User: What is the target, and where is its binding site?

Model: It is a bacterial HTH cro/C1-type domain-containing protein. The modelled site spans two helical stretches and the loop between them, mixing exposed hydrophobic side chains with charged ones.

User: Here is the target: MTVSETKPSSRMKVAENVRVLRMAMGVSQEALALKAGFHRTYVSQVEREMVNLTVDNLDKLARALKVDSARLLAIPRKKKEKASP

And here is the starting antibody Fv: VH: EVQLVESGGGLVQPGGSLRLSCAASGFTYDDKNAHWVRQAPGKGLEWVAYIVLDEGPTSYADSVKGRFTISADTSKNTAYLQMNSLRAEDTAVYYCARNDFNKDAAFAYWGQGTLVTVSS VL: DIQMTQSPSSLSASVGDRVTITCRASQSISDFLAWYQQKPGKAPKLLIYSASSLQSGVPSRFSGSRSGTDFTLTISSLQPEDFATYYCQQTLELPYTFGQGTKVEIK

How do they meet?

Model: VH gathers around target M23, VL covers target A31, L34 and K35, and both reach the loop at target G26. Numbering is sequential along each chain. All structures and binding effects here are computed predictions, not experimental measurements.

User: What happens with VL F32T and VL L94N together?

Model: The pair is predicted to be strongly deleterious. VL F32 lies against target E30, A31 and L34, and VL L94 against target M25 and G26. The variant has no reliable placement, perhaps because polar replacements give up that packing. The starting design remains the current lead.

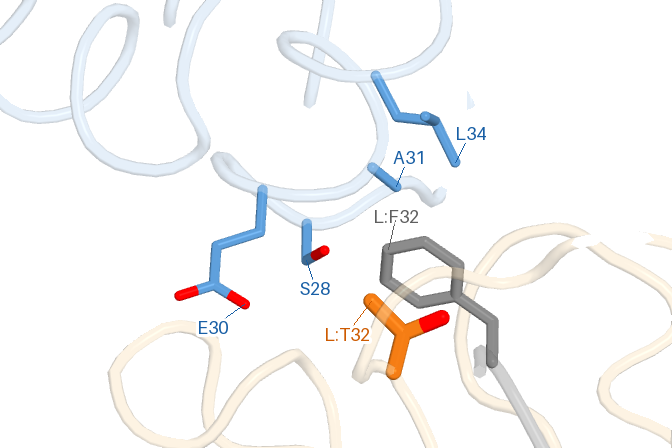
VL F32T near target S28, E30, A31 and L34, with the old side chain gray, the new one orange and target residues blue. These views use one predicted model apiece and draw its polar contacts as dashes; the text follows the consensus of the predictions, so the two can differ.

User: And VL L92E?

Model: It is computed to be highly unfavorable. The leucine rests against target K35. Glutamate could in principle pair with that lysine, but no dependable complex emerges, suggesting that nonpolar contact matters more here than opposite charge.

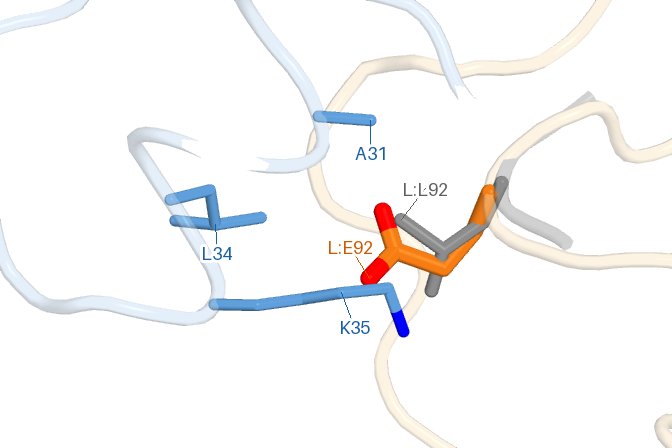
VL L92E overlaid on the current lead's pose, beside target A31, L34 and K35.

User: What about VH V52S with VL S30I?

Model: This variant is predicted to be strongly deleterious. VH V52 contacts target M23, while VL S30 grazes target L34. The new arrangement is uncertain. Losing hydrophobic cover on the methionine is a plausible cause, though the edits are not separated.

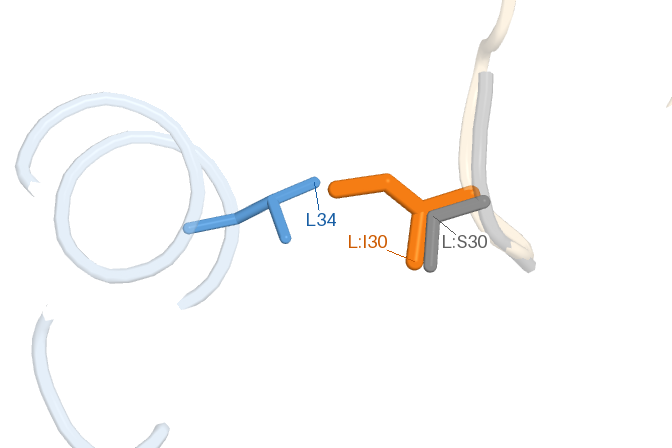
VL S30I superimposed on the current lead's pose, near target L34.

User: Suppose VH V52S comes with VH K32F instead?

Model: That is also computed to be very unfavorable, with no trustworthy pose. VH K32 only brushes target M23. The shared serine edit casts suspicion on losing VH V52, without isolating it.

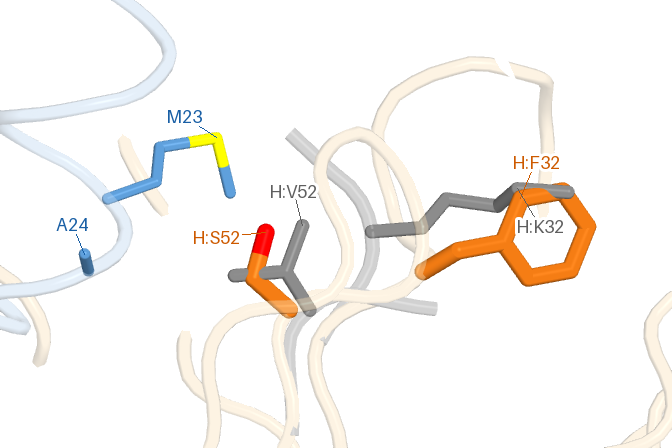
VH V52S and K32F overlaid on the current lead's pose, with target M23 and A24.

User: How do VH D31N and VL S30V fare?

Model: A large deleterious effect is predicted. VH D31 forms a salt bridge with target R22 and touches M23, whereas VL S30 hardly reaches target L34. The variant cannot be placed confidently; removing the charge may be responsible, but valine could contribute.

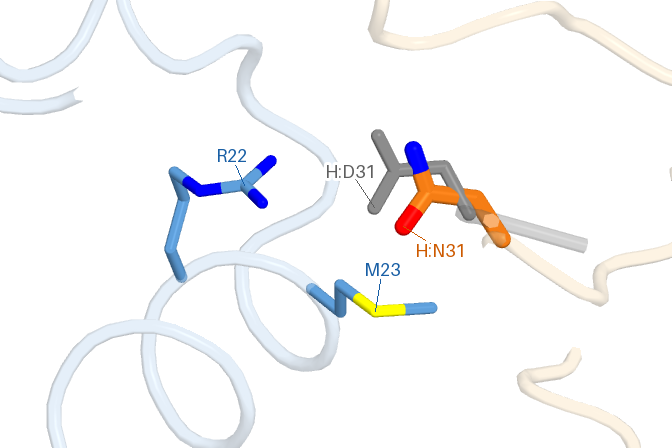
VH D31N beside target R22 and M23.

User: What does VH F101Y do?

Model: It is computed to be strongly unfavorable. The phenylalanine nestles against target M23, V27 and S28. Adding just a hydroxyl leaves the pose unresolved, so this spot may lack room or a hydrogen-bond partner for it.

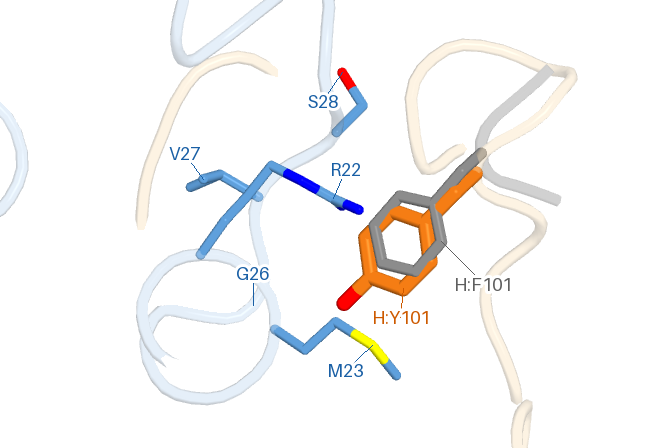
VH F101Y among target R22, M23, G26, V27 and S28.

User: And VH Y29F plus VH K32Y?

Model: Together they are predicted to be highly deleterious. VH Y29 has no persistent target contact and VH K32 only skims target M23, yet no convincing complex results. The contacts do not explain this loss.

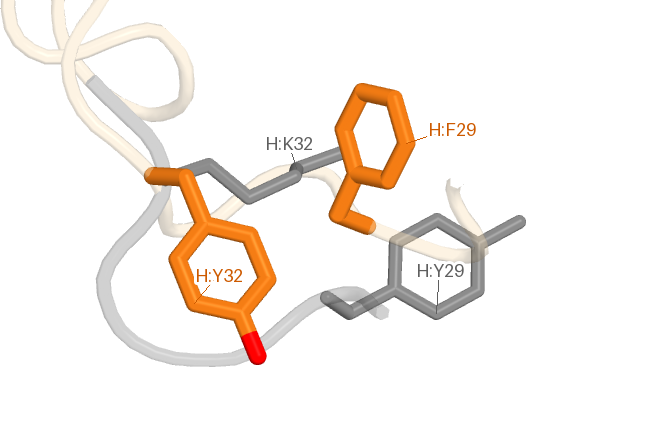
VH Y29F and K32Y overlaid on the current lead's pose, with no target residue close enough to draw.

User: What about VL L94T alone?

Model: The edit is computed to be very unfavorable. Leucine contacts target M25 and G26, and with threonine the binding geometry is uncertain. A shorter, more polar side chain branching near the backbone probably fits this patch poorly.

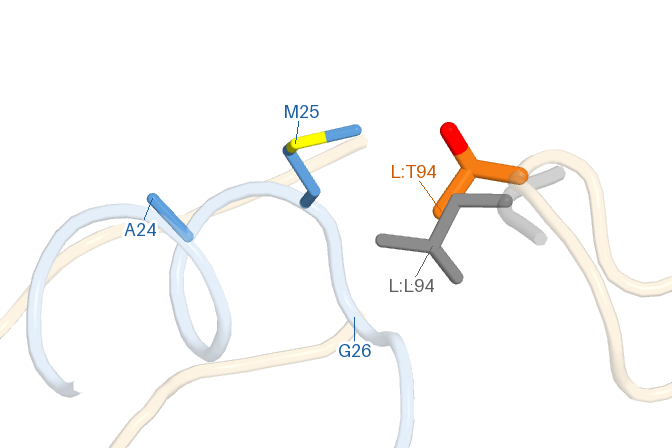
VL L94T superimposed on the current lead's pose, near target A24, M25 and G26.

User: What comes of VH N99M with VL L92W?

Model: This pair is predicted to be beneficial, and the variant becomes the current lead. VH N99 has no steady contact, but methionine reaches target G26. Tryptophan extends the leucine's contact with target K35 to A31 and L34, adding a backbone hydrogen bond with K35. Broader packing plausibly helps, though neither edit can be credited alone. Meanwhile, target R40 switches its salt bridge from VH D104 to VL D31, and VH D104 gains a hydrogen bond to target S28.

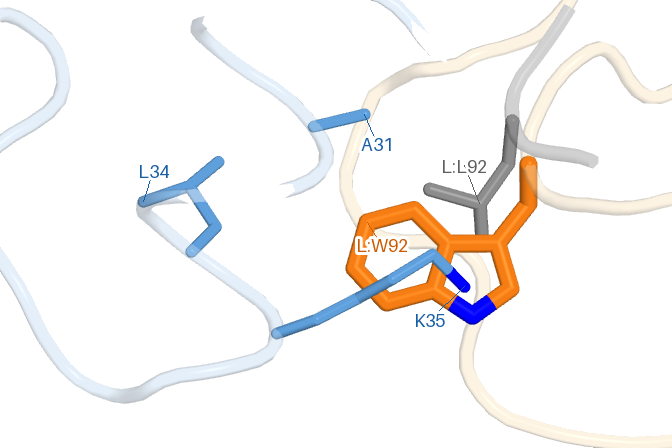
VL L92W beside target A31, L34 and K35.

User: From there, what about VH M99D and VL W92L?

Model: They are computed to be strongly unfavorable. They remove the methionine on target G26 and the tryptophan along target A31, L34 and K35, leaving no reliable pose. Since the starting design docks with VL L92, the aspartate is suspect, perhaps because burying a charge is costly.

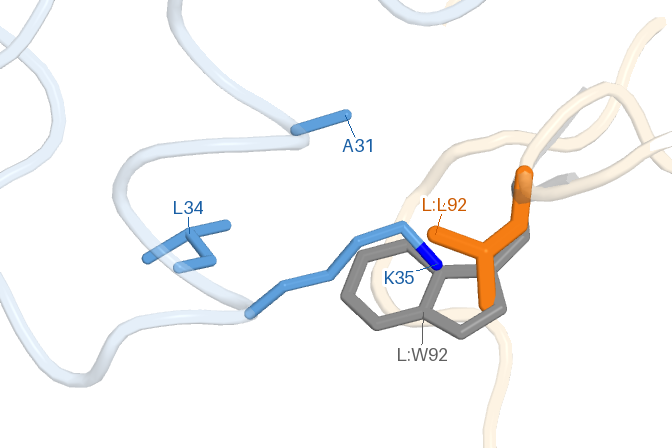
VL W92L overlaid on the current lead's pose, with target A31, L34 and K35.

User: How does VH D104N fare?

Model: It is predicted to be beneficial and joins the current lead. Aspartate hydrogen-bonds to target S28 but sits near the likewise negative target E30. Asparagine hydrogen-bonds to both, so it likely replaces repulsion with attraction at nearly the same size.

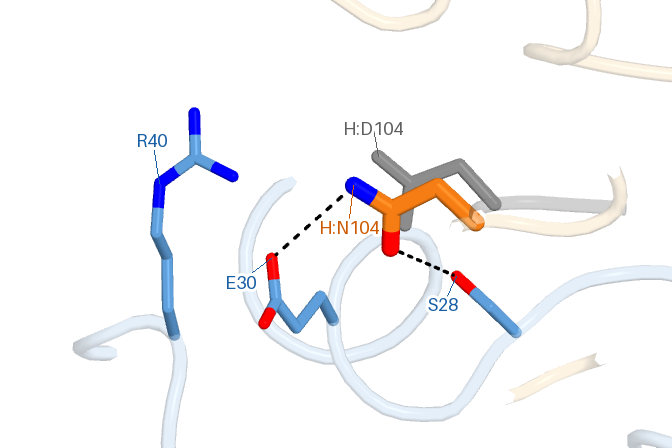
VH D104N near target S28, E30 and R40.

User: And VH K32I with VL L94V?

Model: The computed effect is highly unfavorable. In the current lead, VH K32 lightly touches target M23, and VL L94 only grazes target M25 and G26. Such faint contacts do little to explain why the variant has no settled pose.

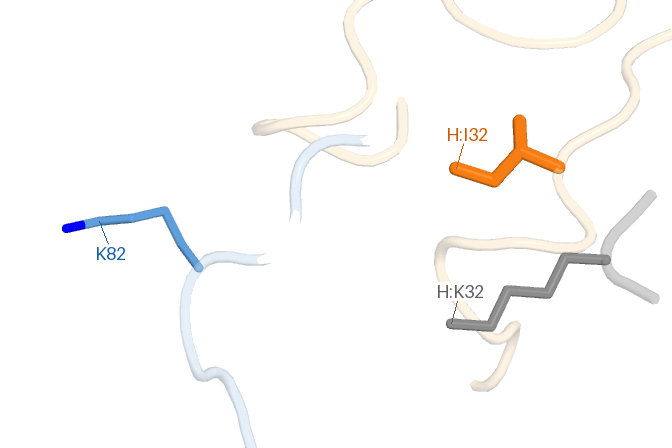
VH K32I with target K82.

User: What about VL S30I and VL Y96R?

Model: The combination is computed to be favorable, and both edits enter the current lead. Isoleucine packs against target L34, where serine merely brushes L34 and R40. Arginine keeps the tyrosine's hydrogen bond to the target G26 backbone. Elsewhere, VL L94 settles onto target M25, while VH F101 loses its packing with target S28 and VL E93 its salt bridge with target K35. Added hydrophobic contact may outweigh these losses, but each edit's share is unknown.

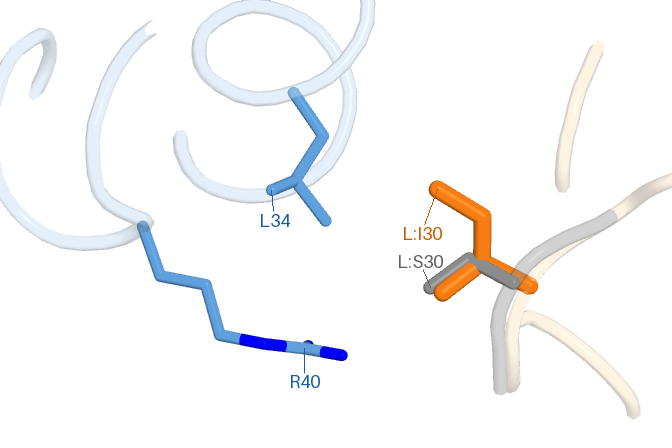
VL S30I beside target L34 and R40.

User: What happens with VL I30S and VL F32L?

Model: The result is predicted to be roughly neutral, so the current lead stays. Serine gives up close packing with target L34, and leucine keeps only target A31 from the phenylalanine's E30, A31 and L34. VL W92 also loses target A31. Possibly compensating, VH N104 packs against target E30 and VL E93 regains its bridge to target K35.

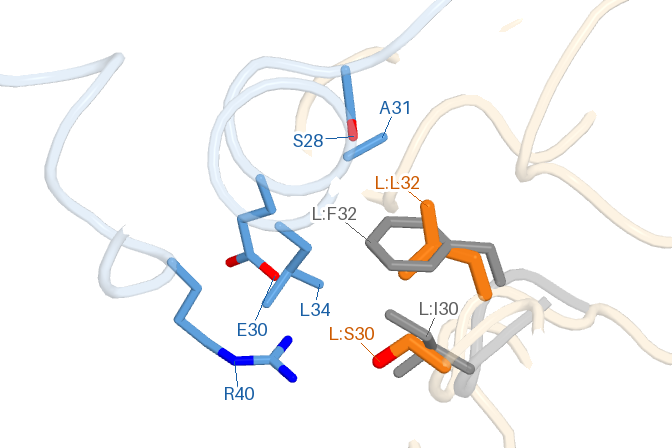
VL F32L and I30S with target S28, E30, A31, L34 and R40.

User: And VH Y29Q with VH D54W?

Model: This variant is predicted to be about neutral and is not carried forward. VH position 29 has no steady contact either way. Unlike the aspartate, tryptophan lies against target R19 and M23, and VH Y50 gains contact with target A24. Extra contact evidently need not improve a design.

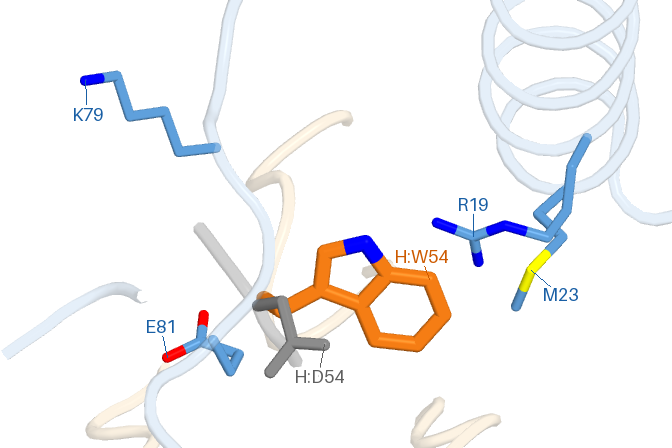
VH D54W near target R19, M23, K79 and E81.

User: What about VH D31L with VL I30L?

Model: These edits are computed to be unfavorable. In the current lead, VH D31 bridges to target R19 and touches M23; leucine there keeps neither contact. VL L30 still meets target L34, as isoleucine does, making the VH edit the likelier cause.

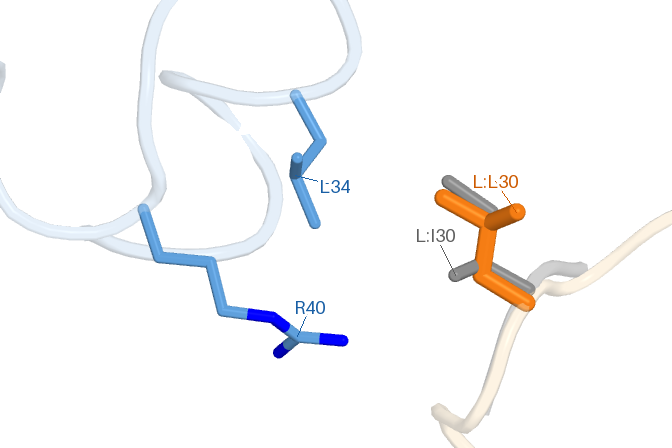
VL I30L beside target L34 and R40.

User: Which design is best overall?

Model: It carries VH N99M and D104N with VL S30I, L92W and Y96R. It is computed to be far more favorable than the start, with a confidently predicted interface.

Its sequence is: VH: EVQLVESGGGLVQPGGSLRLSCAASGFTYDDKNAHWVRQAPGKGLEWVAYIVLDEGPTSYADSVKGRFTISADTSKNTAYLQMNSLRAEDTAVYYCARMDFNKNAAFAYWGQGTLVTVSS VL: DIQMTQSPSSLSASVGDRVTITCRASQSIIDFLAWYQQKPGKAPKLLIYSASSLQSGVPSRFSGSRSGTDFTLTISSLQPEDFATYYCQQTWELPRTFGQGTKVEIK

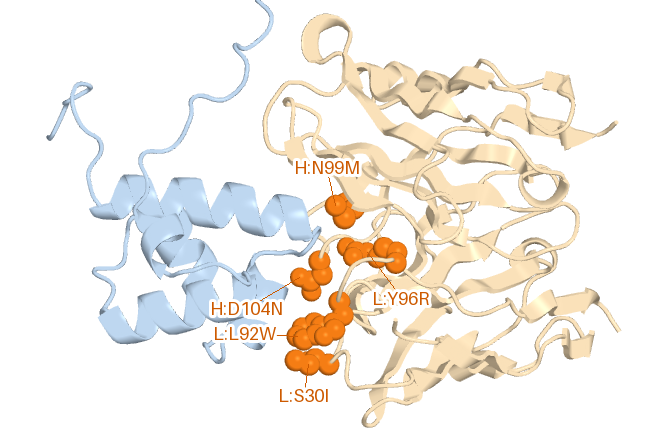
The final complex, with the target pale blue, the binder pale orange and side chains that differ from the start as orange spheres.

User: What does this target want from a binder?

Model: The predictions favor hydrophobic cover on two patches. Around target M23 to V27, that comes from VH Y50, V52, P57, M99 and F101, plus VL L94. Along target A31, L34 and K35, it comes from a large aromatic at VL 92, supported by VL I30 and F32, although those two can change together at little predicted cost.

Polar partners complete the modelled interface. VH Y50 and VL R96 hydrogen-bond to the target backbone at M23 and G26, respectively. Acidic VH D31 and VL D31 meet target arginines, while a neutral amide at VH 104 suits target S28 and E30.

The predictions disfavor acids at VL 92, VH 104 and probably VH 99, tyrosine at VH 101, and threonine at VL 94. Less certainly, because the evidence comes from paired edits, they also favor leaving VH D31, K32 and V52 unchanged.